# Nanobody design against Pseudomonadota thioredoxin

The target is thioredoxin from Pseudomonadota.

Target sequence: MSHLPHVFDATTETFETEVLQKSLQTPVLVDFWATWCGPCKTLGPMLEKLAGEYHGAFELAKVDVDKEQQIAAAFQIRSVPTVFLVKGGQIV

Starting nanobody, numbered sequentially along the chain: QVQLVESGGGLVQAGGSLRLSCAASGSISEFTLFGWYRQAPGKQRELVAAILLGVIPLYADSVKGRFTLSRDNAKNTVYLQMNSLKPEDTAVYYCNVIDLDTYWGQGTQVTVSS

Folding the sequences together gives this model.
């Protein structure tokens, strides 16, 4: 799963570079998920498949909200799954 | 806040059809995802079909070719046309909207008898 084309795990350390800065060139779809989130378990793989099928038209960044609590707090994530698109360094 | 109202569930014979609808209302005008999940007894809630970014349909492999998702933009409503229903489609079907938060409807029961 995590080795699929155009899919990556974003961490607190990499988010600025791999999501915000990357979004200046390529839209980044961000999927906030958790291991305890039943609905996440079917949404995630479908988004991963879509990212591959779109051949780099967008990148998929997956954020584990339990591991990346600073990212979740910065975006005020209150529930999972939460999904949004980042373009030009901004949520659109 | 987003309010979701589902309808269209019921009892149907295997091979039959049902059409579910979900009307969204509230202060949100655009959604990242708008669609349907389902939950069978003893199972976790699973994605069935959704529209991503208003334009890209997603379907679970188990329903491709049988279920069709459509949207009425004027009514802010999505529909799930379910054809060739099987007993394994029996579940509570939940409308789902995702934007900066995730929202769920109350659920509508679909029962497919053999």
């Amino acid at each position: 799963m995590s080795h699929l084309p155009h899919v990556f795990d974003a961490t607190t350390e990499t988010f600025e570079t791999e999501v915000l800065q990357k979004s200046l060139q390529t839209p980044v779809l961000v999927d906030f998920w958790a291991t305890w989130c039943g609905p996440c378990k079917t949404l995630g793989p479908m988004l991963e498949k879509l990212a591959g099928e779109y051949h780099g038209a967008f990148e998929l960044a997956k954020v584990d909200v339990d591991k990346e609590q600073q990212i979740a707090a910065a975006f005020q994530i209150r529930s999972v799954p939460t999904v949004f698109l980042v373009k030009g360094g901004q949520i659109v | 806040q987003v309010q979701l109202v589902e309808s269209g569930g019921g009892l149907v014979q295997a091979g039959g059809s049902l059409r579910l609808s979900c009307a969204a209302s509230g202060s949100i005008s655009e959604f990242t995802l708008f669609g349907w999940y389902r939950q069978a007894p003893g199972k976790q809630r699973e994605l069935v079909a959704a529209i991503l970014l208003g334009v890209i349909p997603l379907y679970a492999d188990s329903v491709k070719g049988r279920f069709t998702l459509s949207r009425d933009n004027a009514k802010n409503t999505v529909y799930l046309q379910m054809n060739s229903l099987k007993p394994e489609d029996t579940a509570v079907y939940y409308c789902n909207v995702i934007d900066l938060d995730t929202y769920w409807g109350q659920g509508t029961q679909v029962t497919v008898s053999s």

All structures and binding outcomes here are computational predictions, with no experimental measurements behind them.

## 1. p.Leu58Thr

Variant p.Leu58Thr behaves as a severely compromised binder in the predictions. Binder Leu58, in CDR2, packs against Leu50 on a target helix, but the threonine variant has no reliable pose. A shorter, more polar side chain probably covers this hydrophobic spot poorly. The starting design remains the running best.

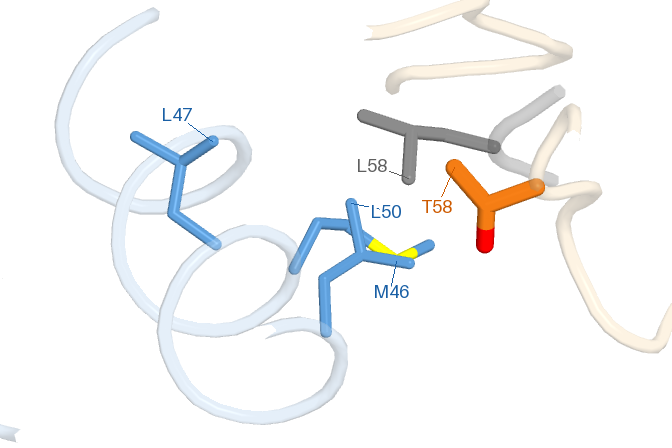
The p.Leu58Thr site near target Met46, Leu47 and Leu50, with the old side chain gray, the new one orange and target residues blue. Throughout, dashed lines are the polar contacts of just the one model drawn; the text follows the consensus of the predictions, so the two can differ.

## 2. p.Thr102Asp

Adding p.Thr102Asp to the binder should make binding much weaker. Binder Thr102, in CDR3, rests against Ser79 in a target loop and hydrogen-bonds to it through its own backbone. With aspartate, the complex cannot be modelled confidently, perhaps because a charge is costly to bury against this loop. Thr102 stays.

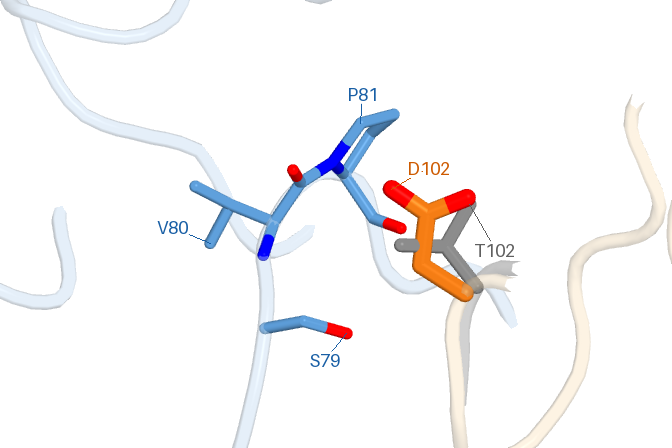
The p.Thr102Asp site beside target Ser79, Val80 and Pro81.

## 3. p.Leu53Val

Versus the running best, the p.Leu53Val candidate is predicted to be by far the weaker binder. Binder Leu53, in CDR2, packs against Leu85 on a target strand, whereas valine makes no consistent target contact. Binder Gln44 also loses its packing with target Gly38. Valine is hydrophobic but apparently too short, so leucine is retained.

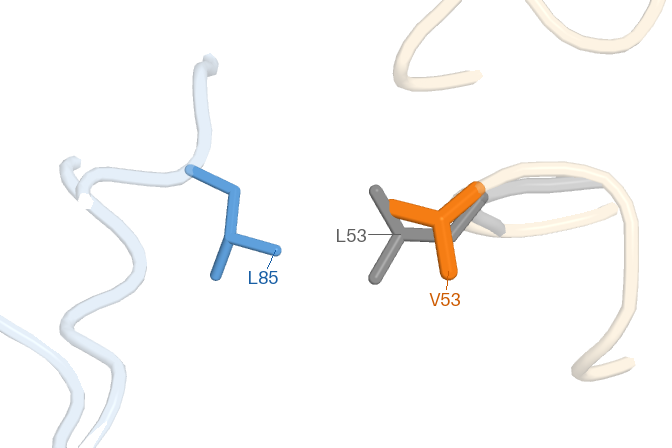
The p.Leu53Val site with target Leu85.

## 4. p.Leu58Ile

Following p.Leu58Ile, the modelled complex is about equally stable. Binder Ile58 keeps leucine's contact with target Leu50 and adds target Met46, while binder Tyr37 gains a hydrogen bond to the backbone of target Pro39. These additions bring no clear benefit, and the running best is unchanged. Since isoleucine is β-branched like threonine, threonine's loss more likely reflects size or polarity than branching.

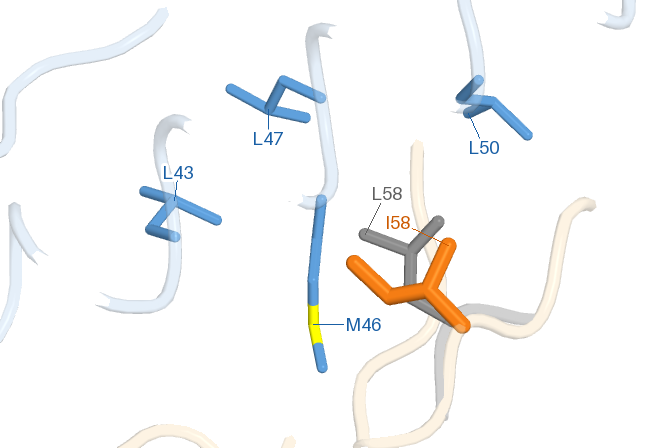
The p.Leu58Ile site among target Leu43, Met46, Leu47 and Leu50.

## 5. p.Thr102Glu

Variant p.Thr102Glu is computed to be a badly impaired binder and is dropped. Binder Thr102 packs and hydrogen-bonds at target Ser79, but no dependable arrangement emerges with glutamate. A longer side chain than aspartate's does not help, suggesting that negative charge itself is unwelcome here.

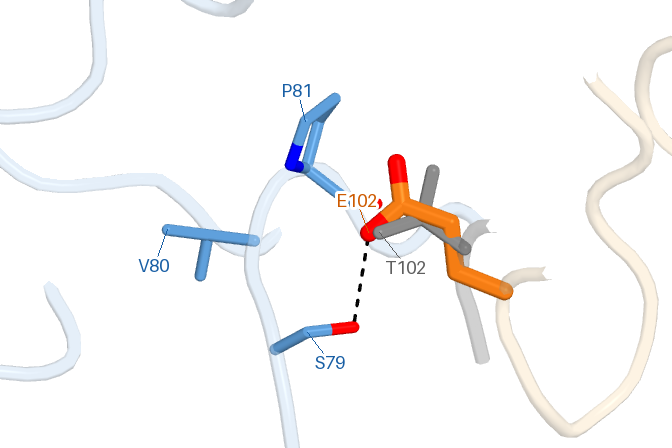
The p.Thr102Glu site next to target Ser79, Val80 and Pro81.

## 6. p.Leu58Lys

Adding p.Leu58Lys is expected to weaken binding sharply. Binder Leu58 offers target Leu50 a purely nonpolar surface, and with lysine the placement of the nanobody becomes uncertain. Lysine has a hydrocarbon stem, but its charged tip probably suits this hydrophobic helix face poorly. The mutation is set aside.

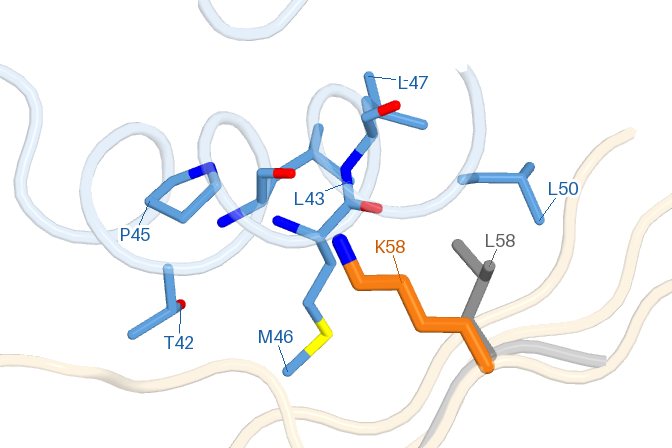
The p.Leu58Lys variant laid onto the earlier design's pose, with target Thr42, Leu43, Pro45, Met46, Leu47 and Leu50.

## 7. p.Asp101Gly

Versus the running best, the p.Asp101Gly candidate is predicted to be the stronger binder. Binder Asp101, in CDR3, hydrogen-bonds to target Ser79, while glycine only brushes target Ser79, Pro81 and Thr82.

The gains appear elsewhere. Binder Asp99 forms a backbone-to-backbone hydrogen bond with target Val83, and binder Tyr37 bonds to the backbone of target Pro39, although binder Gln44 loses its packing with target Gly38. Glycine's flexibility, or the removal of a charge, may let CDR3 settle against the target strand. This candidate becomes the running best.

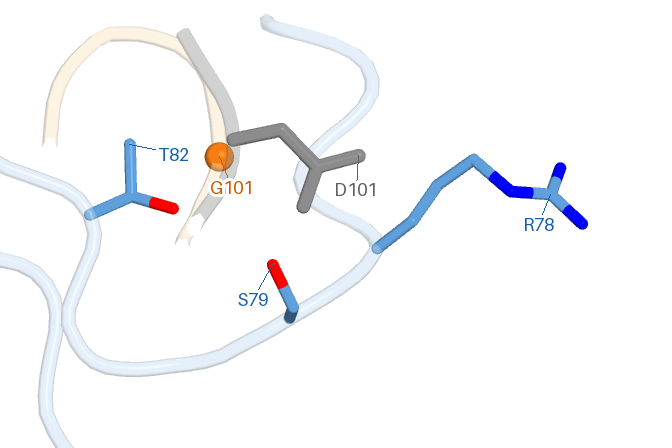
The p.Asp101Gly site near target Arg78, Ser79 and Thr82.

## 8. p.Thr32Ala

Following p.Thr32Ala, the predicted complex is less stable. Binder Thr32, in CDR1, packs against target Val83 and hydrogen-bonds to its backbone. Alanine keeps the packing but loses the bond, and binder Leu100 loses contact with target Ile91. The threonine hydroxyl probably satisfies an exposed backbone group on the strand, which a methyl cannot do. Thr32 is kept.

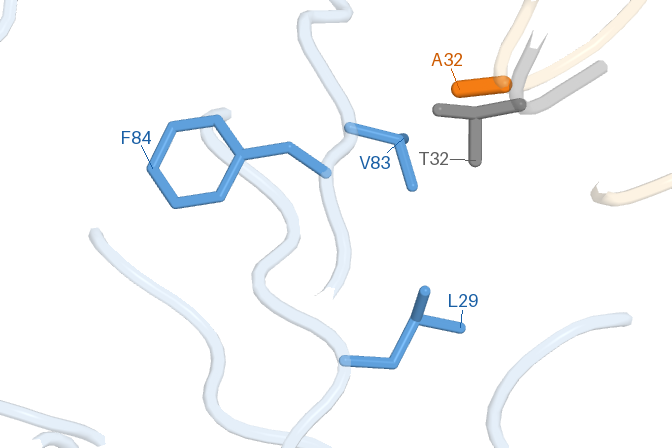
The p.Thr32Ala site with target Leu29, Val83 and Phe84.

## 9. p.Leu58Arg

Variant p.Leu58Arg behaves as a far poorer binder in the model and is not carried forward. In place of binder Leu58 packed against target Leu50, there is no trustworthy pose to inspect. As with lysine, a long, positively charged side chain seems mismatched to this nonpolar patch.

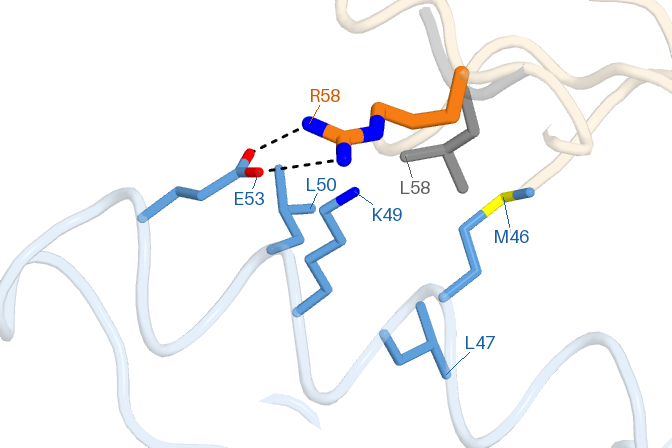
The p.Leu58Arg site near target Met46, Leu47, Lys49, Leu50 and Glu53.

## 10. p.Thr102Asp

Adding p.Thr102Asp to the running best, which now carries Gly101, should greatly weaken binding. In this background binder Thr102 packs against target Val80 and Pro81 while keeping its backbone hydrogen bond to target Ser79. Aspartate again leaves the pose unresolved and is discarded. Its earlier loss therefore seems to need no repulsion from neighboring binder Asp101.

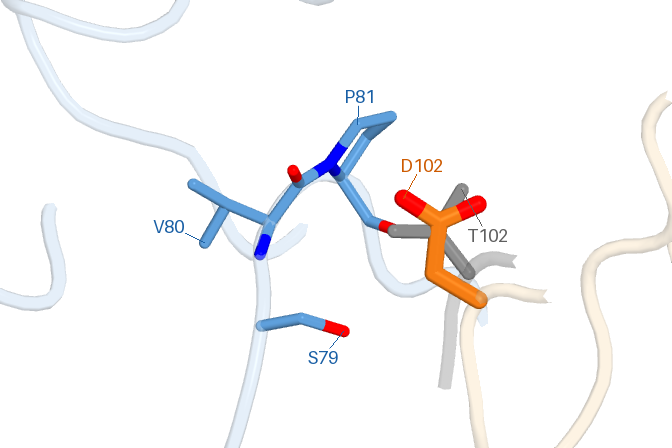
The p.Thr102Asp site with target Ser79, Val80 and Pro81.

## 11. p.Thr102Glu

Versus the running best, the p.Thr102Glu candidate is expected to bind far more weakly. Binder Thr102 lies against nonpolar target Val80 and Pro81 and bonds to target Ser79, whereas glutamate yields no credible complex. Both acids fare badly in both backgrounds, consistent with a site that prefers a compact, neutral residue. Threonine remains.

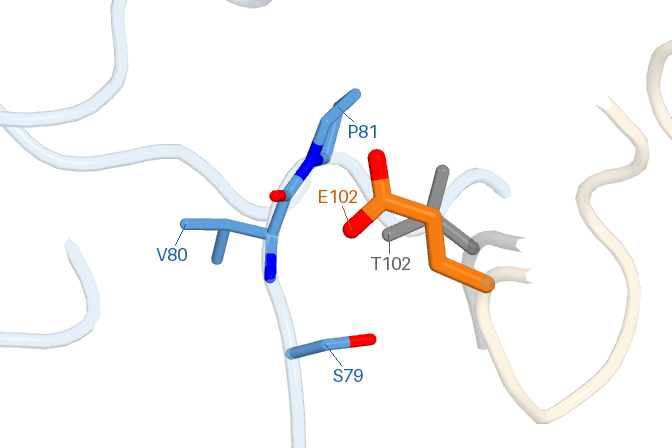
The p.Thr102Glu site alongside target Ser79, Val80 and Pro81.

## 12. p.Asp99Val

Following p.Asp99Val, the complex is computed to be much less stable. Binder Asp99, in CDR3, pairs its backbone with that of target Val83, and the valine variant cannot be placed with confidence. Valine could in principle make the same bond, so the contacts do not explain the loss. Aspartate may help shape the loop, and it is retained.

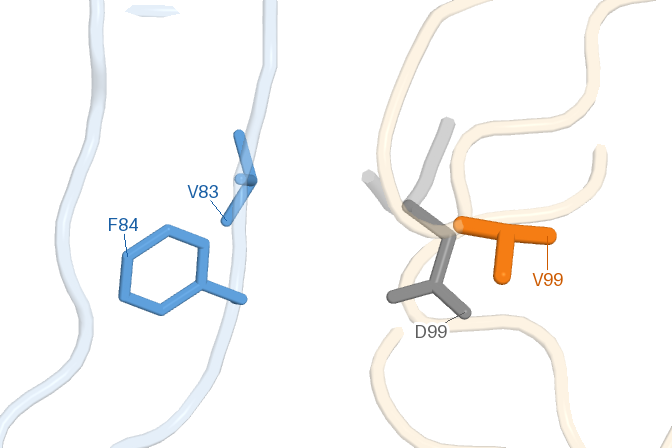
The p.Asp99Val site beside target Val83 and Phe84.

## 13. p.Leu52Ile

Variant p.Leu52Ile is predicted to be a heavily compromised binder. Binder Leu52, in CDR2, packs against Leu29 on a target strand, while isoleucine merely grazes target Leu47. Binder Leu33 loses its packing with target Val83, and binder Asp99 loses its backbone bond to the same residue.

A salt bridge gained between binder Asp61 and target Lys49, and packing of binder Thr102 against target Ser79, do not compensate. Moving the branch toward the backbone appears to unsettle the wider interface, so Leu52 stays.

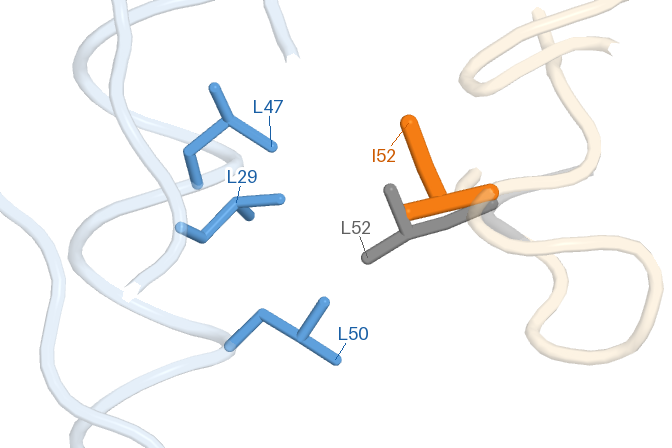
The p.Leu52Ile site among target Leu29, Leu47 and Leu50.

## 14. p.Leu52Met

Adding p.Leu52Met should make binding weaker. Binder Met52 preserves leucine's contact with target Leu29 and also reaches target Leu50, and the salt bridge from binder Asp61 to target Lys49 appears again. The contacts alone do not account for the decline, though flexible methionine may fit less snugly than leucine. The running best stands.

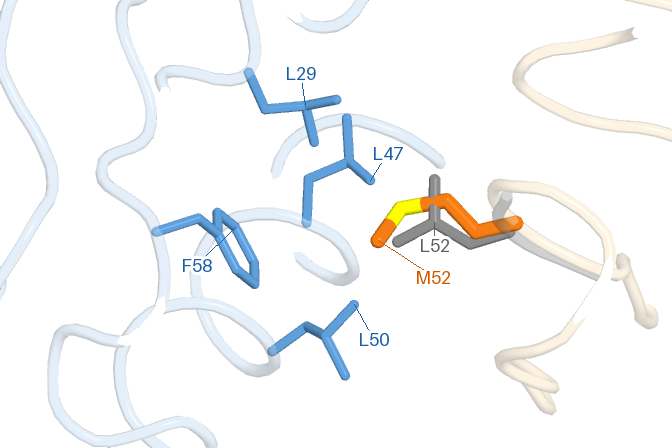
The p.Leu52Met site with target Leu29, Leu47, Leu50 and Phe58.

## 15. p.Leu100Ile

Versus the running best, the p.Leu100Ile candidate is probably the stronger binder, according to the predictions. Binder Leu100, in CDR3, packs against target Phe84 and Ile91. Isoleucine keeps only Phe84, but neighboring binder Gly101 gains a backbone hydrogen bond to target Thr82. β-Branched residues favor extended backbones, which may help align CDR3 with the target strand. This candidate becomes the running best.

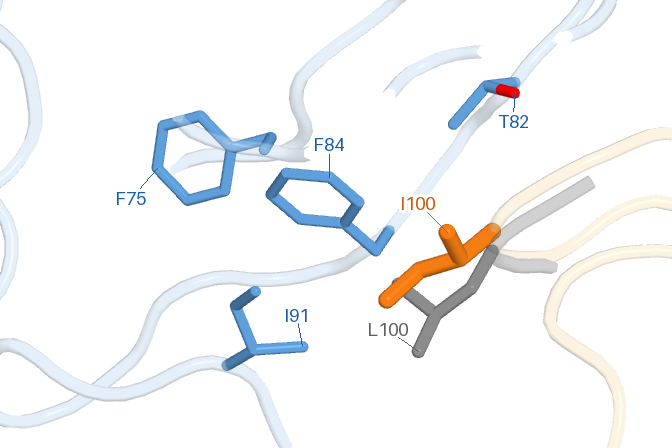
The p.Leu100Ile site near target Phe75, Thr82, Phe84 and Ile91.

## 16. p.Leu52Pro

Following p.Leu52Pro, the modelled complex is far less stable. Binder Leu52 packs against target Leu29, but no convincing pose is found with proline. Its ring lacks leucine's reach and constrains the backbone, either of which could disrupt CDR2. The mutation is not kept.

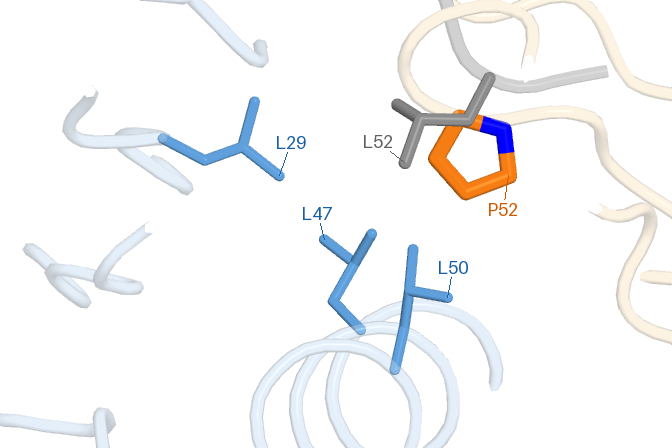
The p.Leu52Pro site near target Leu29, Leu47 and Leu50.

## The best design and what the target favors

The best design overall carries p.Leu100Ile+p.Asp101Gly. It is predicted to bind far better than the starting nanobody, with a confidently modelled interface.

Final sequence: QVQLVESGGGLVQAGGSLRLSCAASGSISEFTLFGWYRQAPGKQRELVAAILLGVIPLYADSVKGRFTLSRDNAKNTVYLQMNSLKPEDTAVYYCNVIDIGTYWGQGTQVTVSS

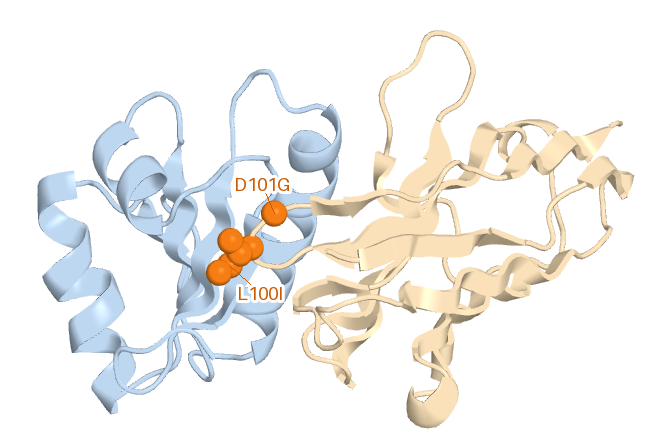
The whole final complex, with the target pale blue, the binder pale orange and the side chains that differ from the start as orange spheres.

The predictions favor a CDR3 that lies closely along target Ser79 to Phe84. On the binder, that means hydrophobic Ile98 and Ile100 for packing, flexible Gly101 and compact, neutral Thr102. The backbones of binder Asp99, Gly101 and Thr102 bond to target Val83, Thr82 and Ser79, respectively. In CDR1, the hydroxyl of binder Thr32 is worth keeping for its bond to the target Val83 backbone.

In CDR2, the predictions favor closely fitted hydrophobic side chains: leucine at 52 against target Leu29, leucine at 53 against target Leu85, and leucine or isoleucine at 58 against target Leu50. Binder Leu33, Tyr37, Glu46, Leu47, Ile56 and Trp104 contact the target's helices, but their preferences are untested.

The binder changes disfavored by the predictions are acids at 102, threonine or positive charges at 58, shortening at 32 or 53, valine at 99, and isoleucine, methionine or proline at 52. Extra side-chain contacts alone are a poor guide here, since both predicted improvements give up such a contact while adding backbone hydrogen bonding to the target strand.